# Shaping an antibody Fv against the MPN domain of Tbd_2588

An arginine sits on a loop of the target, two residues from an aspartate, so that an approaching antibody meets opposite charges almost side by side. The target is the MPN domain of the UPF0758 protein Tbd_2588 from Thiobacillus denitrificans.

Target sequence: ALSSPAAVRDYLRLILRDKEYEVFCCVFLNAQNRVIAVEELFRGTLTQTSVYPREIVKRALAHNAAAMILAHNHPSGVNEPSQADRSLTRRLAEALALVDIRVLDHFIIAGASALSFAEAGHL

Starting Fv: VH: EVQLVESGGGLVQPGGSLRLSCAASGFTFSKRRMNWVRQAPGKGLEWVGQIRSKPRSYTTHYAESVKGRFTISRDDSKNSLYLQMNSLKTEDTAVYYCARNNYNVHNTIKYWGQGTTVTVSS VL: DIVMTQTPLSLSVTPGQPASISCKSSQSPLAELISKWLNWVLQKPGQSPQRLIYEMSKRDSGVPDRFSGSGSGTDFTLKISRVEAEDVGVYYCMQDLADPTFGQGTKLEIK

This is the structural model for those sequences.
Amino acid sequence: ALSSPAAVRDYLRLILRDKEYEVFCCVFLNAQNRVIAVEELFRGTLTQTSVYPREIVKRALAHNAAAMILAHNHPSGVNEPSQADRSLTRRLAEALALVDIRVLDHFIIAGASALSFAEAGHL
Amino acid sequence: EVQLVESGGGLVQPGGSLRLSCAASGFTFSKRRMNWVRQAPGKGLEWVGQIRSKPRSYTTHYAESVKGRFTISRDDSKNSLYLQMNSLKTEDTAVYYCARNNYNVHNTIKYWGQGTTVTVSS
Amino acid sequence: DIVMTQTPLSLSVTPGQPASISCKSSQSPLAELISKWLNWVLQKPGQSPQRLIYEMSKRDSGVPDRFSGSGSGTDFTLKISRVEAEDVGVYYCMQDLADPTFGQGTKLEIK
């Protein structure tokens, strides 16, 4: 079971680091912040038209999630969020907050490294 | 203006029951998680439990010290939060506060009522 | 549960002097995320609690800038640069990442 941010980060790095295309994943957590599901929700360049908050909210409610961790990879190896990444993350966090679901972090997996939005002040 | 007004406190014997109410106004009650927090005389704050909003199916969670004895409920049509306390112990003597989380991304407890006093003694 | 430990439990301060209150969280699986859900709460004599600081370092509306919060890891600090008579009361740190838990409280008094 994935029981800590480091364990979640390591798992996400393992499943995302070798992808040659961008993948957007959601980690769904219960009220005790334990992982209850991990879903790969989108493949390809992340844009406002490719990831819709309403659909993410629906999946989170279907899992009865209390919180979430977001993740995606940069196949280029660039360990920096794009402006689109930051805008999407803010929009998702705001939409989920309206239904009482917390976004705890967003990780970017770039090769062997992982950037945390929370630690970098983007969230 | 957000207002939370507790009522229903009083004196009760050990083993007894009591029901607290919290009237809420100034916000969309049905969309917000609500908490009960208590403070024993001369002591610090202790979280009692929480009830989620309608989109979260009104799920509840309780501190271990009250689990099985206390039940949190709400009536969104009356903007009211309730705490049913059964099998009361002298250790449950406290001021009970109704509390609401803010609704920003990092939504922690922000709003507190004035409190209602429960005294459990023989 | 995440245990929050405050020191000192009591402070007596001359008006105009600084005050500092420490709060430490216990180890937990998500401890490095606590700062975004860390609050400082003041309970003035005879009043209900009120939030002063949220997200470890952000002041609520109306809170004077002589109050500041900081921290790293599991160690958090509330500072009052120049204590005033209106600052008397009990200060609690609390985390709301998991089931909310409060520190023991720090009673601030004026000498």

All structures and outcomes here are computed: a prediction of the complex, not an assay, decides how each variant fares. Numbering is sequential along each chain. Antibody residues are marked VH or VL, and unmarked residues belong to the target.

In the starting model, VH Arg33 and VH Arg52 form salt bridges with the loop aspartate, Asp100. The loop arginine, Arg102, pairs with VL Asp96 and lies against VL Trp37, while several CDR-L1 residues gather around Pro5. Each round alters the current lead, the best design so far, and is judged against it.

## Round 1: VH p.Asn101Leu

The VH p.Asn101Leu substitution is predicted to reduce affinity sharply. The CDR-H3 asparagine only grazes Arg102, yet with leucine the antibody cannot be placed reliably on the target. So slight a contact does not explain the loss, although a polar side chain here might help shape the antibody loop. The starting design remains the lead.

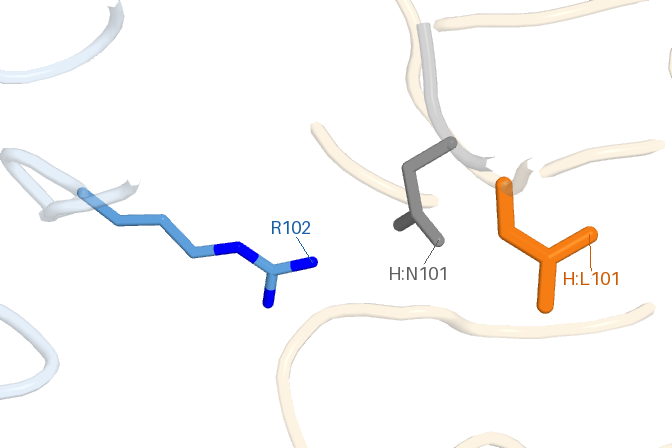
VH p.Asn101Leu is laid onto the earlier pose near Arg102, with the old side chain gray, the new one orange and the target blue. Throughout, dashed lines are the polar contacts of just the one model drawn; only those that persist from model to model count as bonds in the text.

## Round 2: VH p.Arg56Asn

For the VH p.Arg56Asn variant, we expect stronger binding than the current lead's. The CDR-H2 arginine hydrogen-bonds to the backbone of Asn64, Ala65 and Asp100 and rests against Val99 and Ile101. Asparagine bonds only to the backbone of Val99 and Asp100, and VH Arg52 loses its salt bridge to Asp100. The shrinking contacts do not account for the gain, but a short, neutral amide may fit more easily beside the antibody's other arginines. The change is carried forward.

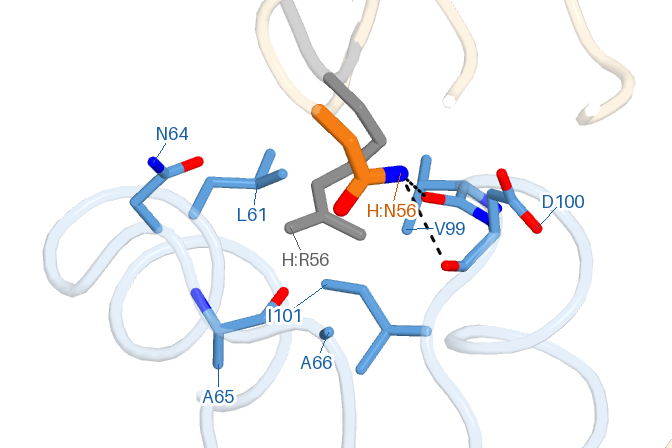
VH p.Arg56Asn is shown with Asn64, Ala65, Val99, Asp100 and Ile101.

## Round 3: VL p.Leu33Tyr

With the current lead as the baseline, VL p.Leu33Tyr raises predicted affinity. Leucine at this CDR-L1 position touches Pro5 and Asp105. Tyrosine keeps both contacts, extends to Leu104 and Ala118, and hydrogen-bonds to Asp105. A ring tipped with a hydroxyl seems well matched to a nonpolar patch that includes a carboxylate. Elsewhere, VH Arg52 regains its salt bridge to Asp100, bonds to that residue's backbone and meets Ala66. The tyrosine joins the lead.

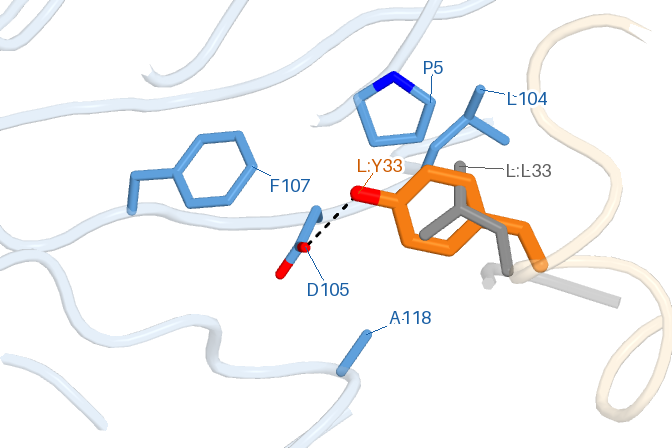
VL p.Leu33Tyr is shown among Pro5, Leu104, Asp105, Phe107 and Ala118.

## Round 4: VL p.Glu32Ser + p.Tyr33Leu + p.Asp96Ser

Once VL p.Glu32Ser + p.Tyr33Leu + p.Asp96Ser is made, the modelled interaction is severely undermined. The changes remove the salt bridge from VL Glu32 to Arg9, the hydrogen bond from VL Tyr33 to Asp105, and the salt bridge from VL Asp96, in CDR-L3, to Arg102. No dependable complex emerges, and this variant cannot tell us how to divide the blame. All three changes are dropped.

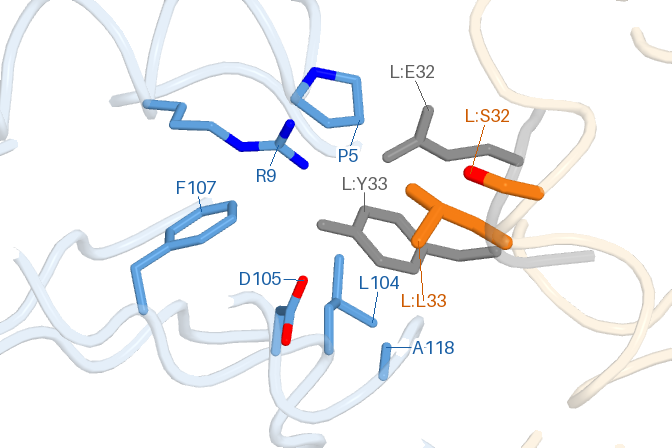
VL p.Glu32Ser + p.Tyr33Leu is laid onto the earlier pose near Pro5, Arg9, Leu104 and Asp105.

## Round 5: VH p.Tyr103Lys

The VH p.Tyr103Lys variant is expected to bind more strongly than the current lead. The CDR-H3 tyrosine merely brushes Ala97 and Leu98, and lysine finds no lasting partner on the target, so the benefit is probably indirect. CDR-H2 rearranges its contacts: VH Ser53 gains hydrogen bonds to Asp100 and VH Asn56 settles against it, while VH Arg52 gives up its bonds to Asp100 and its contact with Ala66. The lysine is retained.

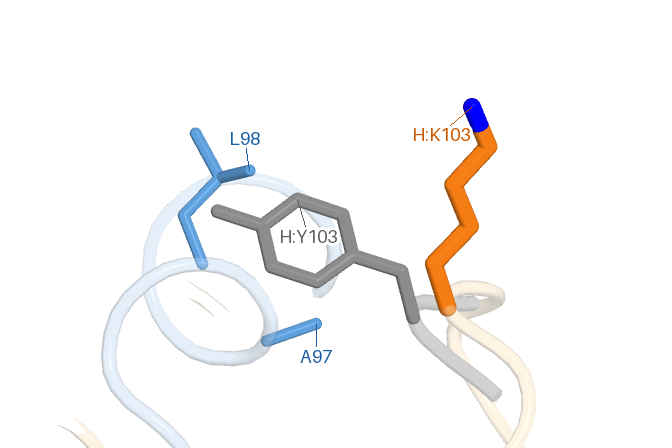
VH p.Tyr103Lys is shown with Ala97 and Leu98.

## Round 6: VL p.Tyr33Asp

The VL p.Tyr33Asp substitution greatly reduces predicted affinity. The ring that spans Pro5, Leu104, Asp105 and Ala118 is gone, and the binding geometry becomes uncertain. Aspartate would offer little nonpolar surface and would bring a negative charge toward Asp105. This plausibly explains the order at this position, with tyrosine ahead of leucine and aspartate far behind tyrosine. The lead keeps its tyrosine.

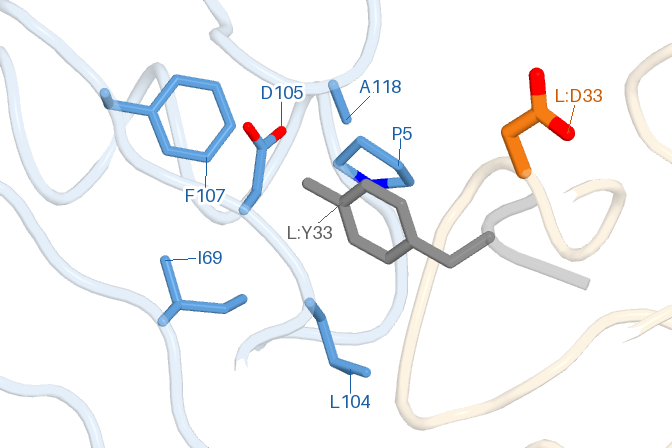
VL p.Tyr33Asp is laid onto the earlier pose among Pro5, Leu104, Asp105 and Ala118.

## Round 7: VH p.Pro55Leu + VH p.Asn104Ser + VL p.Glu32Lys

For VH p.Pro55Leu + VH p.Asn104Ser + VL p.Glu32Lys, we expect binding to be stronger than the current lead's. In CDR-H2, proline rests on Val99, whereas leucine only skims it and Leu61. In CDR-H3, serine is as marginal a neighbour of Ala97 as asparagine. In CDR-L1, glutamate contacts Pro5, while lysine forms salt bridges with Asp105 and Glu119, despite lying near the positive Arg9.

Meanwhile VH Arg52 takes over from VH Ser53 at Asp100, VH Arg33 loses a bond to the Asp100 backbone, and VH Thr59 gains a hydrogen bond to Asn64. The lysine's new charge pairs are a tempting explanation, but none of these changes is tested alone. All three are carried forward.

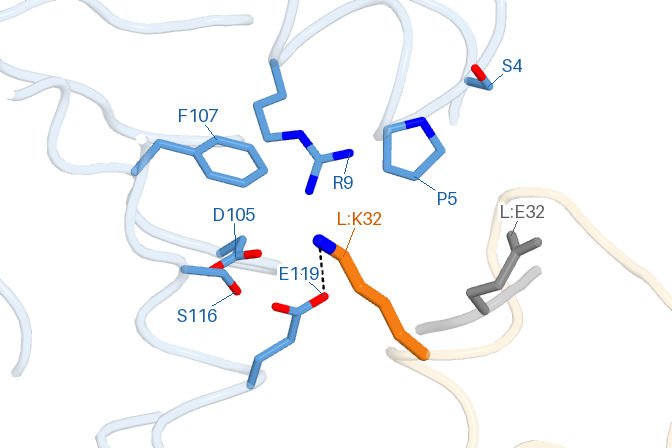
VL p.Glu32Lys is shown with Pro5, Arg9, Asp105 and Glu119.

## Round 8: VL p.Trp37Phe

Relative to the current lead, VL p.Trp37Phe keeps predicted affinity near baseline. Phenylalanine lies against Arg102 and Leu104 as the CDR-L1 tryptophan does, although VH Val105 loses touch with Ala97. A single aromatic ring appears sufficient to cover these two side chains. With no clear gain, the lead keeps tryptophan.

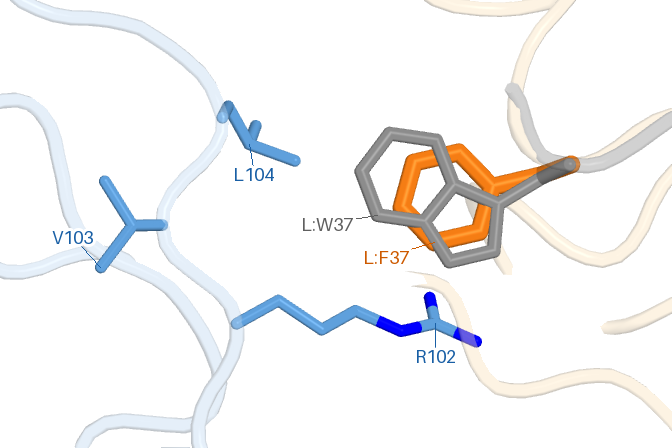
VL p.Trp37Phe is shown beside Arg102, Val103 and Leu104.

## Round 9: VH p.Ser57Val

Once VH p.Ser57Val is made, the computed interaction is preserved much as in the current lead. The CDR-H2 serine hardly reaches Asn64, while valine makes fuller contact. Placing a nonpolar group against a polar loop residue probably earns little, a reminder that an added contact need not be an improvement. Serine stays.

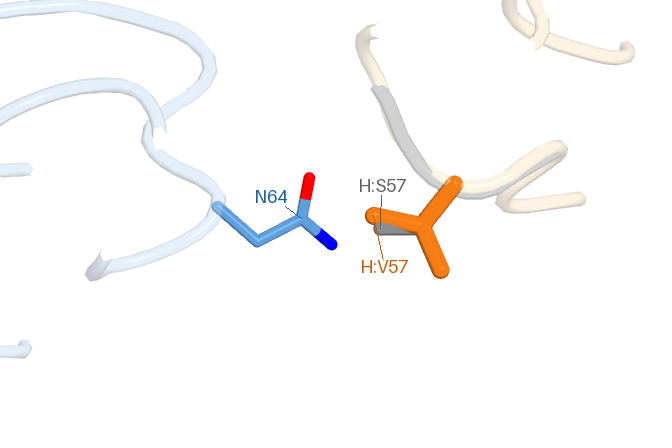
VH p.Ser57Val is shown next to Asn64.

## Round 10: VL p.Trp37Tyr

The VL p.Trp37Tyr variant is predicted to bind on a par with the current lead. Tyrosine maintains the packing against Arg102 and Leu104, and VL Asp99 picks up a hydrogen bond to Gln32. All three aromatic residues behave alike here, suggesting that ring size and polar groups matter little. The lead is unchanged.

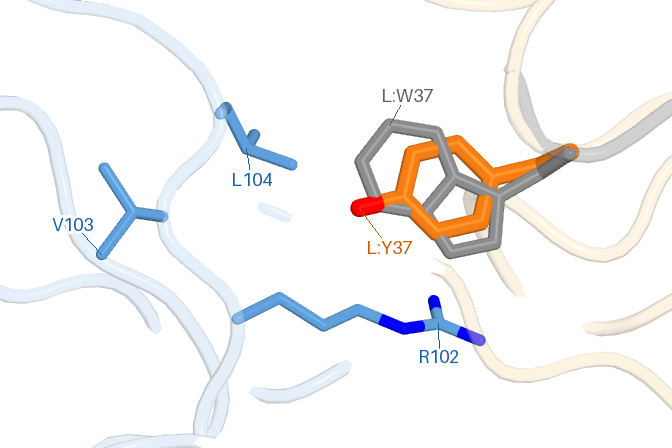
VL p.Trp37Tyr is shown beside Arg102, Val103 and Leu104.

## Round 11: VH p.Arg33Met

The VH p.Arg33Met substitution is roughly neutral for predicted affinity. The CDR-H1 arginine pairs with Asp100 but also sits close to the like charge of Arg102. Methionine leans on Asp100 and hydrogen-bonds to it through the antibody backbone. VH Arg32 replaces VH Arg52 as a salt-bridge partner of Asp100 and bonds to the Leu98 backbone, while VH Val105 leaves Ala97. Less repulsion and a substitute arginine may together offset the losses. The change is not adopted.

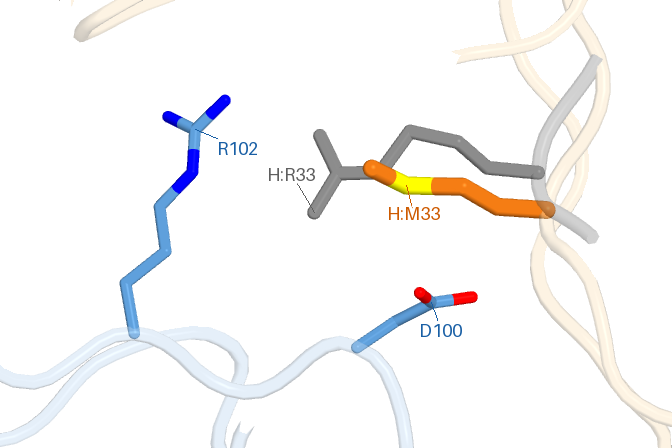
VH p.Arg33Met is shown with Asp100 and Arg102.

## Round 12: VH p.Asn56Ser + VL p.Leu30Pro + VL p.Asp96Thr

For VH p.Asn56Ser + VL p.Leu30Pro + VL p.Asp96Thr, we expect far weaker binding than the current lead's. In the lead, VH Asn56 bonds to the Val99 backbone, VL Leu30 sits against Pro5 and Asn33, and VL Asp96 pairs with Arg102. The variant yields no trustworthy arrangement to inspect. Threonine cannot supply a negative charge and proline may distort CDR-L1, but the individual effects cannot be separated here. The set is discarded.

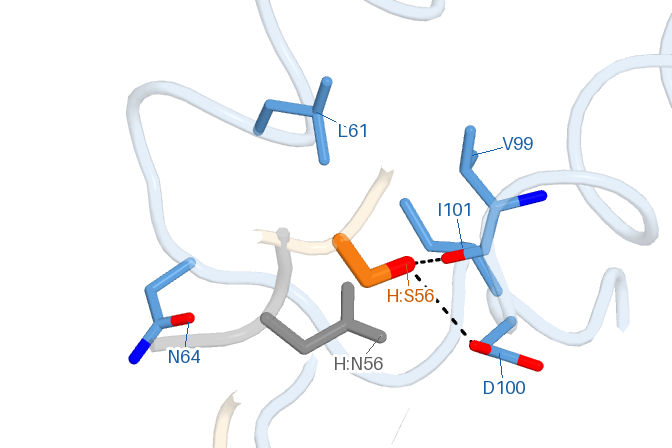
VH p.Asn56Ser is shown with Asn64, Val99, Asp100 and Ile101.

## Round 13: VL p.Leu30Ser

Against the current lead, VL p.Leu30Ser lowers predicted affinity steeply. Serine still touches Pro5 and Asn33, but it presents much less nonpolar surface than leucine. The hydrogen bonds from VL Leu97 to Asn33 and from VH Thr59 to Asn64 disappear, as does the contact of VH Val105 with Ala97. New contacts from VH Arg33 to Asp100 and from VH Arg52 to Ala65 evidently fail to compensate. Leucine's bulk may help seat the whole Fv, and the lead retains it.

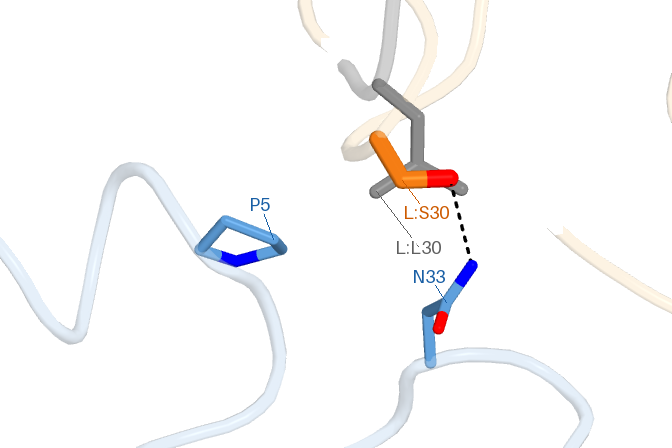
VL p.Leu30Ser is shown with target residues Pro5 and Asn33.

## Round 14: VH p.Thr59Gln

With VH p.Thr59Gln in place, the modelled interaction stays about as strong as the current lead's. The CDR-H2 threonine hydrogen-bonds to Asn64, whereas glutamine simply rests against it, and VL Asp99 gains a bond to Gln32. The threonine's hydrogen bond therefore seems dispensable or easily offset. The change is set aside.

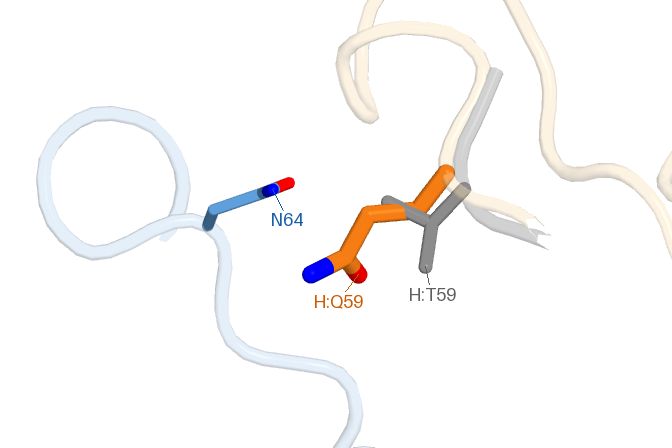
VH p.Thr59Gln is shown next to Asn64.

## Round 15: VL p.Asp96Ala

The VL p.Asp96Ala variant is expected to bind much more weakly than the current lead. Alanine preserves the hydrogen bond from its backbone to Arg102 but cannot form the salt bridge. VH Val105 also parts from Ala93 and Glu94, although VH Asn107 gains a bond to Asp100 and VL Lys36 one to the Leu123 backbone. This single change points to the carboxylate as the important feature, consistent with the poor showing of the combinations that put serine or threonine here. Aspartate stays.

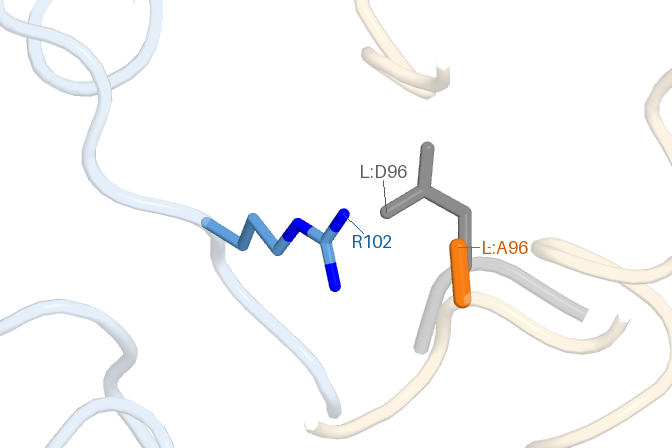
VL p.Asp96Ala is shown beside Arg102.

## Round 16: VH p.Arg52Thr + p.Asn56Leu + p.Asn101Gln

The VH p.Arg52Thr + p.Asn56Leu + p.Asn101Gln combination is predicted to reduce affinity. Threonine forfeits the arginine's salt bridge and hydrogen bond to Asp100 and finds no stable replacement. Leucine trades a bond to the Val99 backbone for packing against Asn64 and Ile101, while glutamine, like asparagine, only grazes Arg102.

VH Arg32 again supplies a salt bridge to Asp100, as VH Arg33 exchanges its own for backbone-mediated hydrogen bonds. VH Thr59 loses its bond to Asn64, and VH Val105 leaves Ala97. A poorer polar fit along CDR-H2 may be responsible, but no one change can be singled out. The current lead stands.

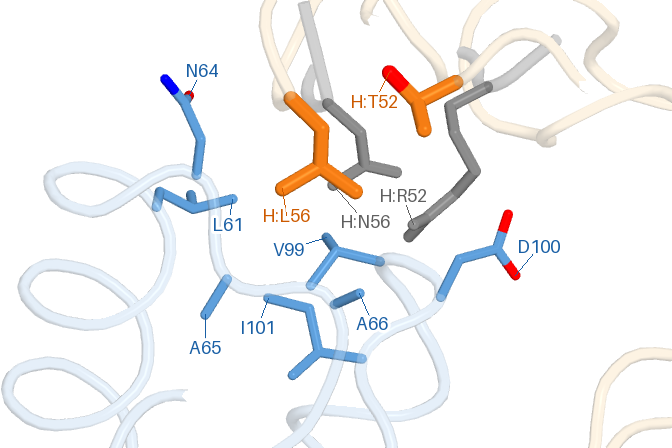
VH p.Arg52Thr + p.Asn56Leu is shown with Asn64, Val99, Asp100 and Ile101.

## The resulting design

The best design of the series is the lead from round 7, which combines VH p.Pro55Leu + p.Arg56Asn + p.Tyr103Lys + p.Asn104Ser with VL p.Glu32Lys + p.Leu33Tyr. Its interface is modelled with confidence, and its predicted binding is far stronger than that of the starting Fv.

Final Fv: VH: EVQLVESGGGLVQPGGSLRLSCAASGFTFSKRRMNWVRQAPGKGLEWVGQIRSKLNSYTTHYAESVKGRFTISRDDSKNSLYLQMNSLKTEDTAVYYCARNNKSVHNTIKYWGQGTTVTVSS VL: DIVMTQTPLSLSVTPGQPASISCKSSQSPLAKYISKWLNWVLQKPGQSPQRLIYEMSKRDSGVPDRFSGSGSGTDFTLKISRVEAEDVGVYYCMQDLADPTFGQGTKLEIK

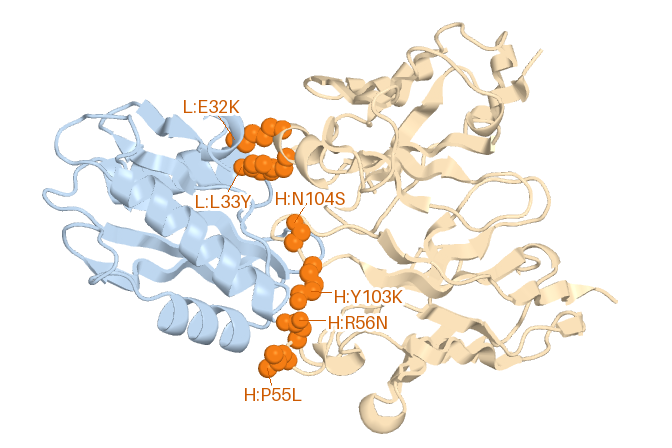
The final complex is shown with the target pale blue, the Fv pale orange and the side chains that differ from the start as orange spheres.

## What this target wants from a binder

The predictions favor an aspartate at VL 96 to pair with Arg102, accompanied by hydrogen bonds from VH Asn107 and the VL Leu97 backbone and by an aromatic ring at VL 37, where tryptophan, phenylalanine and tyrosine serve about equally. Around Pro5 they favor bulk: leucine at VL 30, and tyrosine at VL 33, which also bonds to Asp105. Lysine at VL 32 complements Asp105 and Glu119, though its support comes only from a combined change.

Near Asp100, the models prefer asparagine to arginine at VH 56 and keep a positive partner for the aspartate, with some freedom in which VH arginine provides it. They also prefer lysine to tyrosine at VH 103, for reasons the contacts leave unclear. VH 57 and VH 59, both facing Asn64, tolerate the alternatives tried.

The changes to avoid, according to these predictions, are removing the charge at VL 96, shrinking VL 30 to serine, placing aspartate at VL 33, and putting leucine at VH 101, even though that position scarcely meets the target.